Shaping a nanobody against DNA polymerase-3 subunit gamma/tau

The target is DNA polymerase-3 subunit gamma/tau from Prolixibacteraceae, possibly a single domain of it: MGAIKDFTPEALKMKWEEFVERLNDRPNLQSTLSHLPKLGDDYHLILDIDNSVQDDLINTIKPELVSWLRRELENSKIQLATNITEVEKEKIIYSDSEKYMEMLKKNPELEKLKQVFKLDFE

The starting nanobody, numbered sequentially rather than by an antibody scheme, is: QVQLAESGGGLVQPGGSLRLSCSASGGAFFIYDMGWYRQAPGKQRELVASIKATRDGATNYADSVKGRFTISRDNVEKRVYLEMNNLKPEDTAVYYCNADLFRDEYWGQGTQVTVSS

Computed backbone of the complex, before any changes:
């Protein structure tokens, strides 16, 4: 509830994996959450991801995931942020401006970079 | 986080049919296990039907309703349904929609179903 209890990396791993198991038939979301976040300052968790589409997927369940971790690890200060790797970002941006627009025309679900929250795709 | 609202209750004769609907808002509907519970006057609330969050939608039914009731969900419209057929007087109760994620439960306000001639 309002507790701020330290937790071990093993406890974090256990609770993170328990949540991810609920996503067994949502492979894109499960894959995005397949590795553990790093623990930063003041209980801020940081998850490295590849692109903004993965960030949108995480945002669809982030409130539930953070609420789960806060309850199970008894720590109300837990937060989750994402970090998109620069190496992949630079290549994507340069080669993608034309390709990305073409993909949007063929794949409306990519327009969901900002709207994935509403649906887990079916 | 998720908010639930039931509709579709009413008065029906024995042998009749009703369809209950539960609309959900807020939260990530697709990750919640959904269910219908009912409570008759003077009795404990009991599970009627449940449907898992997984895409196969695994269902479970109370013995008293098997073969007569069907639960289903629509993740696009964020709705859960209970099709009730061959209704009997003992089905009379307030029916509640339930959303569950790791025992973090949310309930609707309930909708009355009355089976009487």
């Amino acid at each position: 509830m309002g507790a701020i209890k330290d937790f071990t990396p093993e406890a974090l791993k256990m609770k993170w994996e328990e949540f991810v198991e609920r996503l067994n038939d949502r492979p894109n979301l499960q894959s995005t959450l397949s590795h553990l976040p790093k623990l930063g300052d003041d209980y801020h968790l940081i998850l490295d991801i590849d692109n903004s589409v993965q960030d949108d997927l995480i945002n669809t369940i982030k409130p539930e995931l953070v609420s789960w971790l806060r309850r199970e690890l008894e720590n109300s200060k837990i937060q989750l942020a994402t970090n998109i790797t620069e190496v992949e970002k630079e290549k994507i941006i340069y080669s993608d401006s034309e390709k990305y627009m073409e993909m949007l025309k063929k794949n409306p679900e990519l327009e969901k970079l900002k709207q994935v929250f509403k649906l887990d795709f079916e | 986080q998720v908010q639930l609202a039931e509709s579709g209750g009413g008065l029906v004769q024995p042998g009749g049919s009703l369809r209950l609907s539960c609309s959900a808002s807020g939260g990530a509907f697709f990750i919640y296990d959904m269910g219908w519970y009912r409570q008759a006057p003077g009795k404990q609330r009991e599970l009627v039907a449940s449907i898992k969050a997984t895409r196969d939608g695994a269902t479970n039914y109370a013995d008293s309703v098997k073969g007569r009731f069907t639960i289903s969900r629509d993740n696009v419209e964020k709705r859960v349904y209970l099709e009730m057929n061959n209704l009997k007087p003992e089905d009379t109760a307030v029916y509640y929609c339930n959303a569950d994620l790791f025992r973090d439960e949310y309930w609707g306000q309930g909708t009355q179903v009355t089976v009487s001639s």

All structures and binding effects described here come from computation, not from experiment.

What does F102W, in the nanobody's CDR3, do? It makes the design far less likely to bind, by the model. F102 lies against target E18, F19, R22 and W68 and forms a backbone hydrogen bond with target R71. With tryptophan there, the nanobody cannot be placed reliably, perhaps because the double ring is too large for the site. The starting design remains the parent, on which the next variant is built.

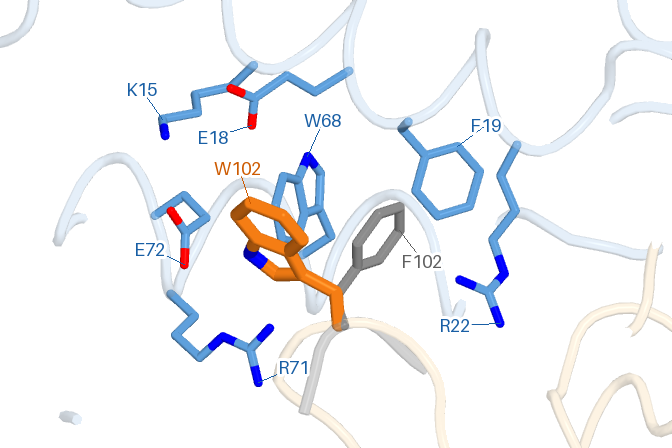
F102W laid onto the parent's pose near target E18, F19, R22 and W68, with the old side chain gray, the new one orange and target residues blue. These views use one predicted model apiece and draw its polar contacts as dashes; a bond that most other predictions lack is treated as absent in the text.

How does A53W in CDR2 fare together with F102M and D104F in CDR3? This variant ranks better and becomes the parent. W53 trades alanine's backbone hydrogen bond to target R26 for contact with target R22, L23 and D25. M102 keeps the phenylalanine's packing partners but not its bond to target R71, and F104 reaches target W68 as well as R71. Binder D100 loses a backbone hydrogen bond to target R22. Added nonpolar contact may outweigh the lost bonds, though no single swap can take the credit.

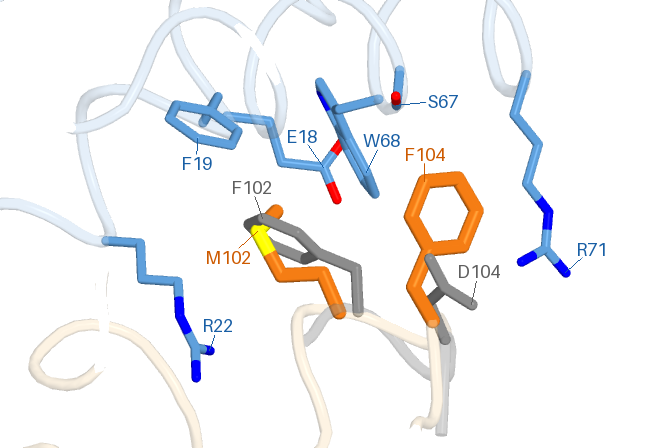
F102M and D104F beside target E18, F19, R22, S67, W68 and R71.

What if CDR1 gains a methyl group through G27A? The result is expected to be a weaker binder and is set aside. G27 grazes target E64, while A27 grazes target T60. Nearby, binder A28 loses its backbone hydrogen bond to E64, and binder I31 gives up packing against target R22 and L23 while gaining E64. This suggests that the loop shifts for little return.

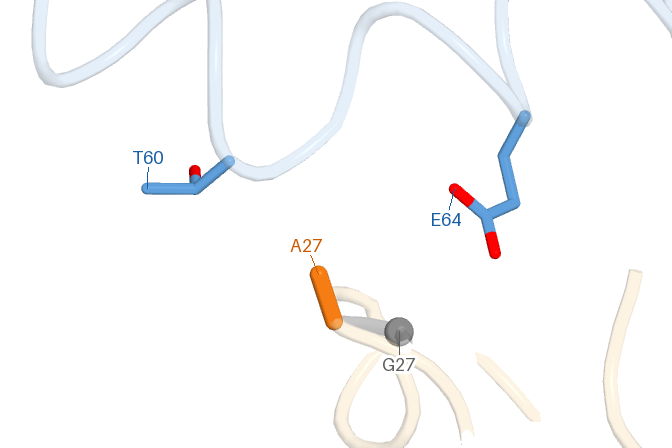
G27A with target T60 and E64.

What comes of combining I31E in CDR1 with L101W and M102W in CDR3? The variant ranks far worse. In the parent, all three side chains gather around target R22, with I31 also meeting target F19 and L23. The variant has no dependable binding geometry. A charge in a nonpolar contact or crowding by two large rings could be responsible, and tryptophan at 102 has already fared poorly alone.

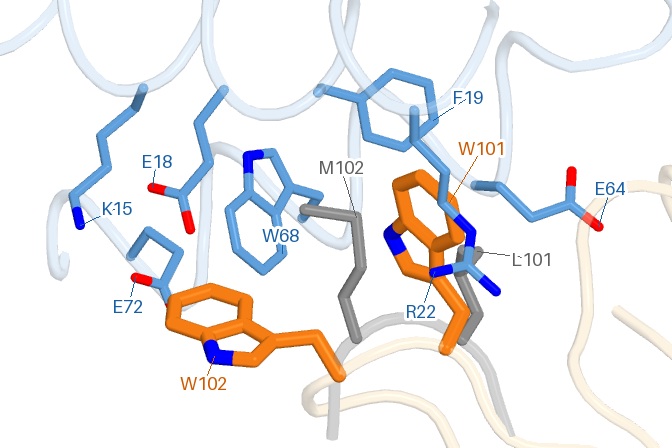
M102W and L101W laid onto the parent's pose, among target E18, F19, R22, E64 and W68.

How does F30R in CDR1 compare with the parent? By the model, it is much less likely to bind. F30 rests against target R26, L29 and I61, and with arginine no convincing complex emerges. A positive charge is plausibly unwelcome beside a target arginine and two aliphatic side chains.

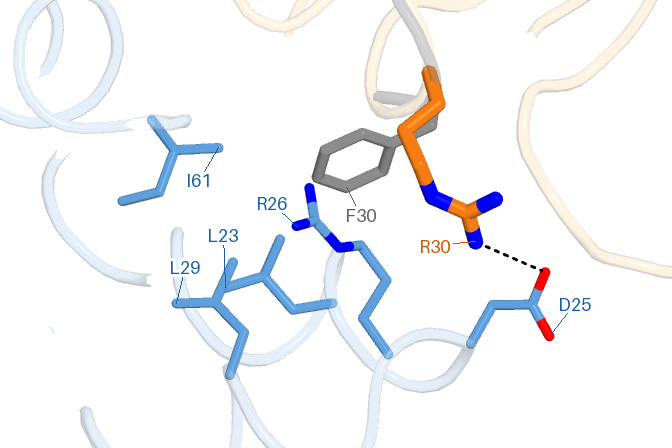
F30R near target L23, D25, R26, L29 and I61.

What about Y32D, further along that loop? A far weaker binder is expected. Y32 both leans on target E64 and hydrogen-bonds to it, whereas the variant's position on the target is uncertain. Aspartate removes the ring and would bring a negative charge toward a glutamate, either of which could hurt.

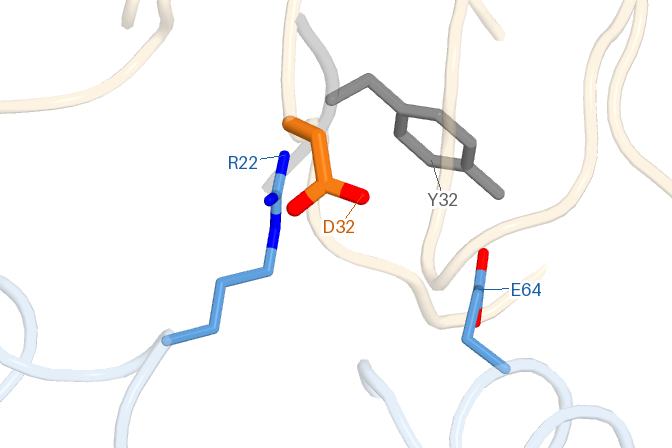
Y32D laid onto the parent's pose, with target R22 and E64.

What happens with F30I in CDR1? It is expected to be a stronger binder, and it is carried forward. I30 only brushes target R26, giving up phenylalanine's packing with target R26, L29 and I61. Binder I31 also loses packing with target F19 and R22, while binder M102 gains a backbone hydrogen bond to target R71. These contacts do not readily explain the gain. They do suggest that the trouble with F30R lies in the arginine rather than in losing the ring.

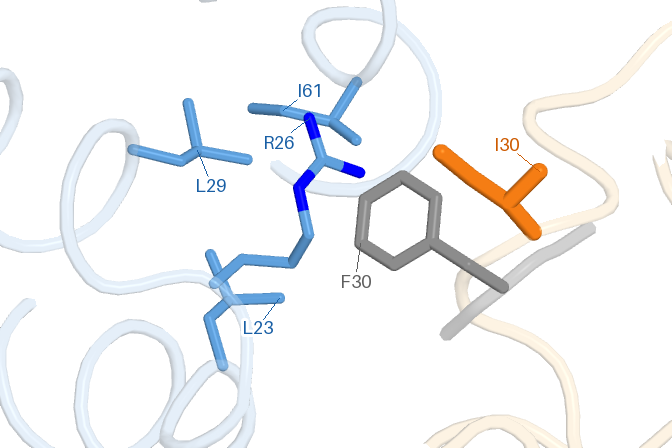
F30I beside target L23, R26, L29 and I61.

Where does G27H in CDR1 leave the design? It ranks far below the parent. Glycine has only a glancing contact with target E64, yet with histidine no trustworthy placement is found. The ring may be too bulky for this part of the loop.

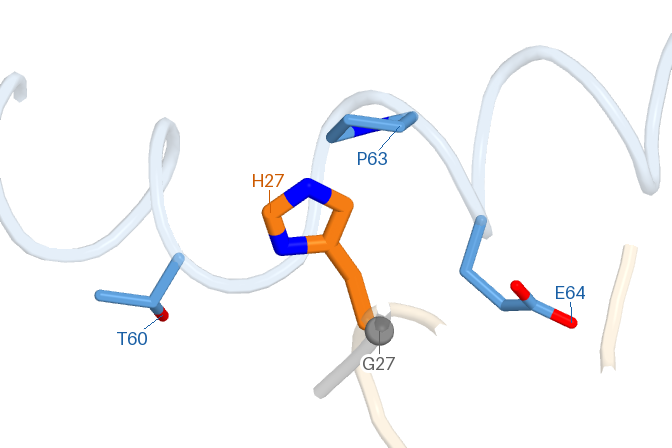
G27H with target T60, P63 and E64.

What does removing a CDR3 side chain through R103G do? The variant is more likely to bind, by the model, and becomes the parent. Both residues merely skim target R71, so direct contacts offer little explanation. Removing a positive charge near that arginine may help, as may glycine's freer backbone.

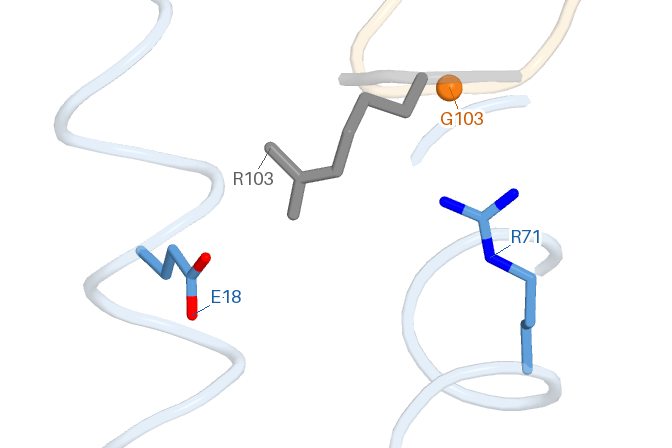
R103G near target E18 and R71.

How does A28K in CDR1 turn out? It is expected to be a much weaker binder. A28 sits against target I61 and makes a backbone hydrogen bond to target E64, while the lysine variant has no reliable fit. A long, charged side chain probably cannot use the space that suits a methyl group, even with a glutamate nearby.

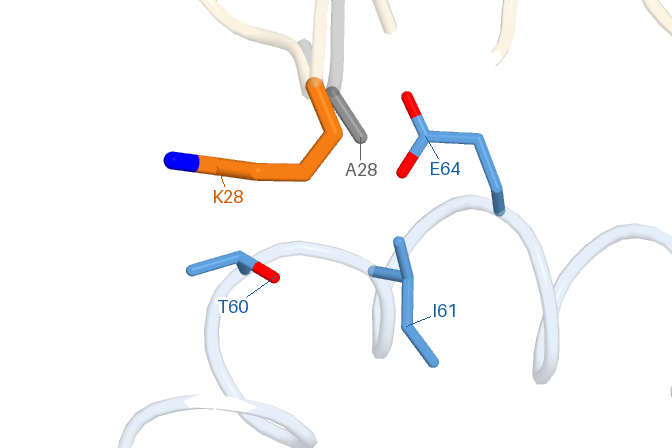
A28K laid onto the parent's pose, with target T60, I61 and E64.

What follows from D33W, T54R and L101Y, one swap in each CDR? Together they rank far worse. In the parent, D33 lightly touches target R22, T54 lies against target D25, and L101 meets target R22 and E64. Arginine might in principle pair with D25, but the model cannot settle on a complex. All three swaps add bulk, so crowding is plausible, although their effects cannot be separated.

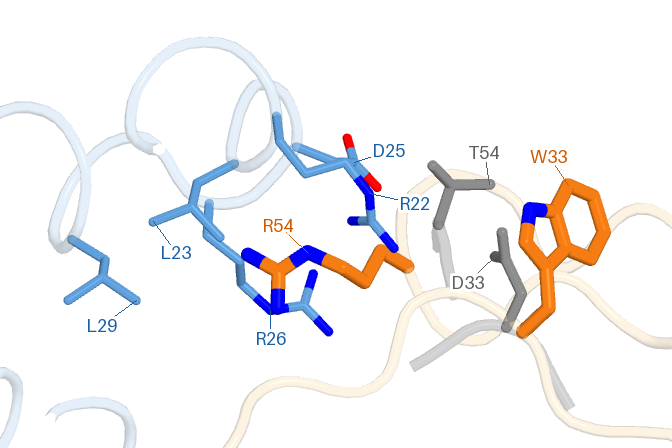
T54R and D33W laid onto the parent's pose, near target R22, L23, D25 and R26.

What is the effect of F104R in CDR3? Binding becomes far less likely, by the model. F104 lies across target S67, W68 and R71. Arginine gains a hydrogen bond to S67 and still touches R71, but it loses W68 and puts its positive charge close to that of R71. The new bond apparently cannot pay for the repulsion and the lost aromatic contact.

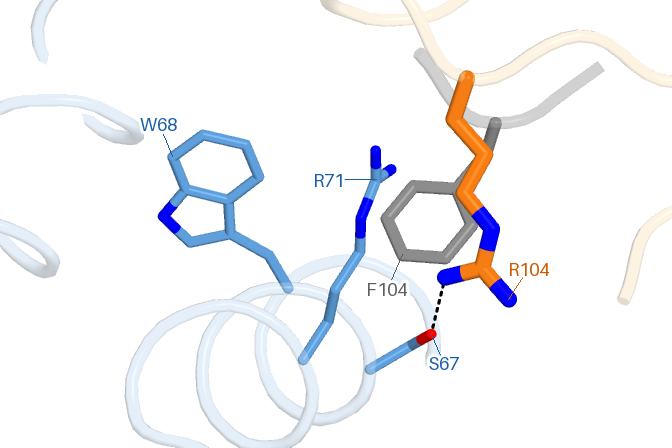
F104R with target S67, W68 and R71.

And F104Y at the same position? It ranks about level with the parent, which keeps F104. Tyrosine holds on to target W68 and R71 and adds a hydrogen bond to target E72, though contact with target S67 drops away. Binder Y106 gains a hydrogen bond to R71 as binder M102 loses its own. The aromatic ring seems to be what matters, with the hydroxyl bringing no net benefit.

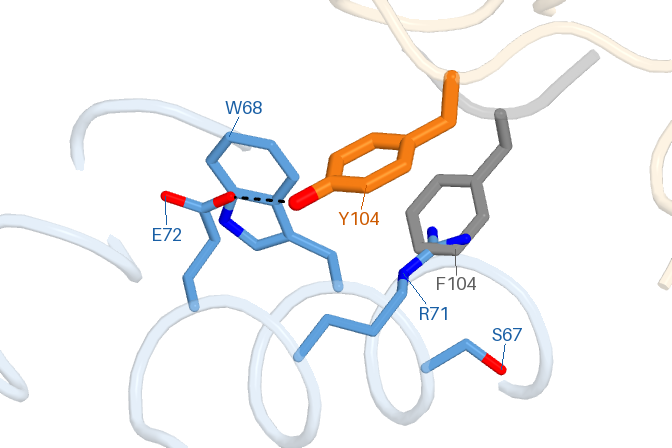
F104Y with target S67, W68, R71 and E72.

What does G27A do in a parent that now carries F30I and R103G? This time it ranks better, and it is kept. In place of glycine's faint contact with target E64, A27 settles against target T60, which it only grazes in the earlier variant. Binder A28 exchanges its backbone hydrogen bond to E64 for packing, and binder I31 loses contact with E64. The intervening swaps may let the loop seat the methyl group differently, a reminder that a swap's effect depends on its background.

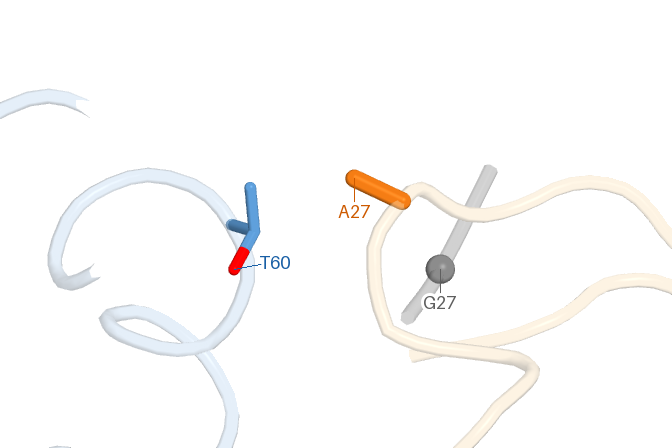
G27A beside target T60, with the old binder laid onto the new pose.

How do I31T in CDR1, R55K in CDR2 and D100L in CDR3 perform together? The combination is expected to be a far weaker binder. I31 nestles against target L23 and I61 with a backbone hydrogen bond to target R22, R55 forms a salt bridge with target D25, and D100 just reaches R22. No credible arrangement is found for the variant. Less nonpolar surface at 31 or altered pairing at 55 could contribute, but no swap is isolated here.

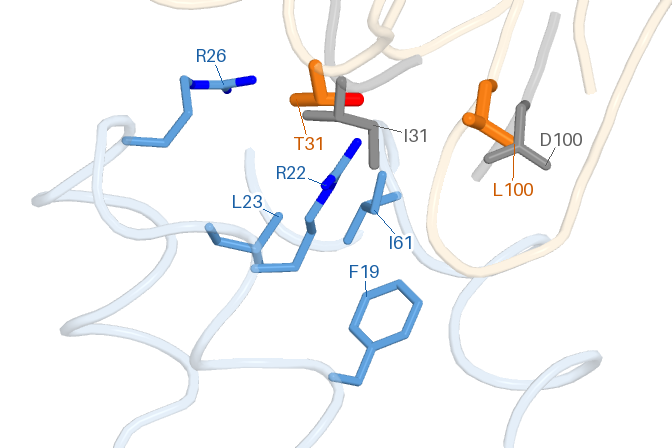
I31T and D100L among target F19, R22, L23, R26 and I61.

What does I31P do on its own? It ranks far worse. Isoleucine's contacts with target R22, L23 and I61 give way to a complex the model cannot define. Proline restricts the backbone, lacks an amide hydrogen and has less reach, so it could disturb both the hydrogen bonding and the packing.

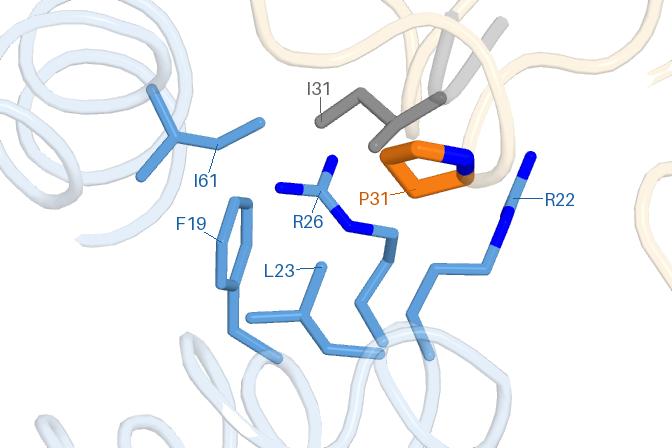
I31P among target F19, R22, L23, R26 and I61.

What about shortening a CDR3 side chain with L101V? The model makes this variant much less likely to bind. Leucine touches both target R22 and E64, while valine leaves the docking unresolved. Since both are nonpolar, the likely issue is shape: valine is shorter and branches closer to the backbone.

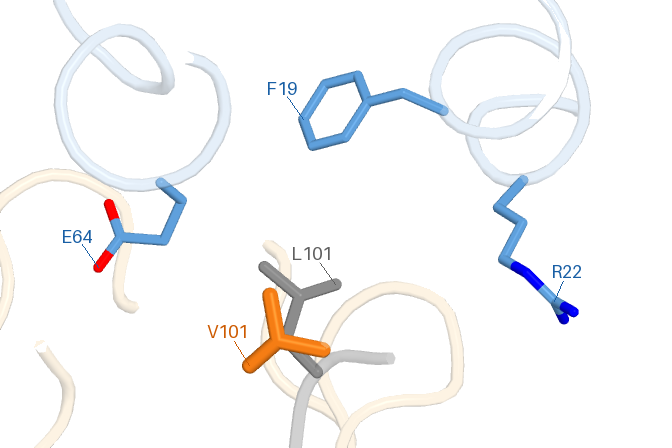
L101V with target F19, R22 and E64.

How does exchanging rings through Y32H in CDR1 work out? A much weaker binder is expected. Tyrosine supplies packing and a hydrogen bond to target E64, and the histidine variant cannot be positioned with confidence. Histidine can donate a hydrogen bond but, like aspartate, may be too short to stand in for tyrosine.

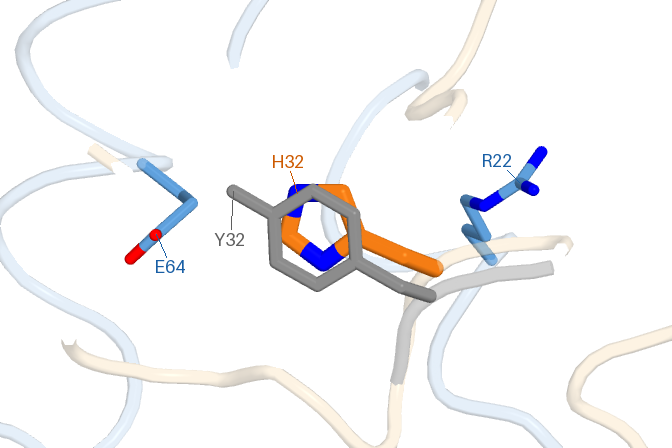
Y32H with target R22 and E64.

What happens with R55H in CDR2? It ranks far worse, and the parent stands. R55 engages target D25 through packing, a backbone hydrogen bond and a salt bridge, whereas the variant shows no well-defined binding mode. Shorter and mostly uncharged at neutral pH, histidine probably cannot maintain the ion pair.

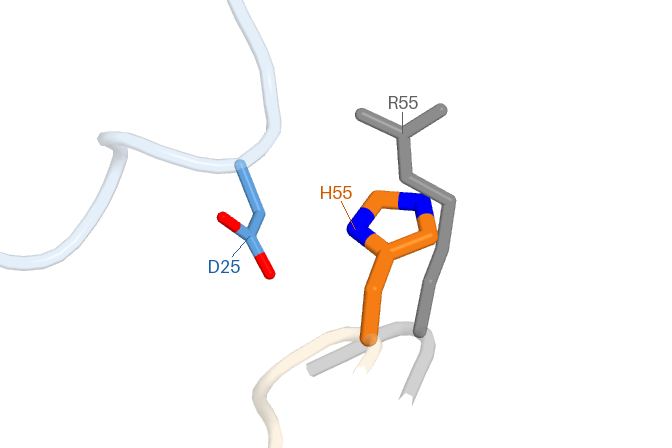
R55H beside target D25.

Which design comes out best overall? It carries G27A, F30I, A53W, F102M, R103G and D104F, ranks far better than the start, and has a confidently predicted interface. Its sequence is: QVQLAESGGGLVQPGGSLRLSCSASGAAFIIYDMGWYRQAPGKQRELVASIKWTRDGATNYADSVKGRFTISRDNVEKRVYLEMNNLKPEDTAVYYCNADLMGFEYWGQGTQVTVSS

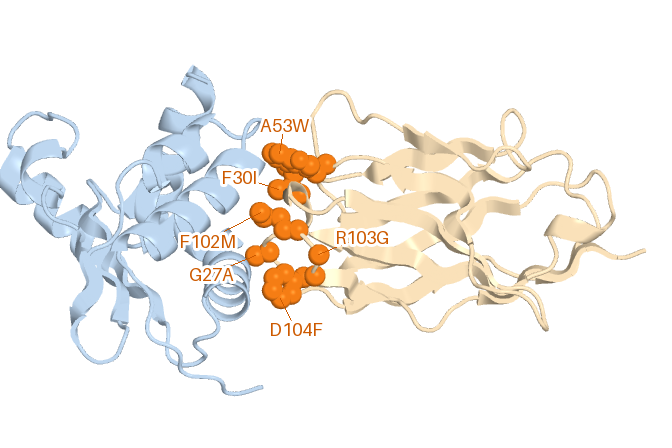
The whole final complex, with the target pale blue, the binder pale orange and the side chains that differ from the start as orange spheres.

What, then, does this target want from a binder? The predictions favor well-fitted nonpolar side chains against its helices. Binder I31 covers target L23 and I61, L101 spans target R22 and E64, and M102 lies against target E18, F19, R22 and W68. An aromatic ring at binder 104, phenylalanine or tyrosine, suits target W68 and R71. Binder W53 covers target R22, L23, D25 and R26, although its benefit, like that of M102, is seen only within a group of swaps.

Among the polar contacts, the predictions favor tyrosine at binder 32 for target E64 and arginine at binder 55 for target D25, and the final model also pairs binder D33 with target R22. Around these, they prefer isoleucine at binder 30 and small residues elsewhere: glycine at 103, alanine at 28 and, once I30 and G103 are present, alanine at 27.

The predictions argue against arginine at binder 30 or 104, near the target's own arginines, and against histidine at 27, lysine at 28, proline at 31 and tryptophan at 102. They also disfavor the shorter replacements tried at 32, 55 and 101, where similar chemistry appears not to make up for lost reach.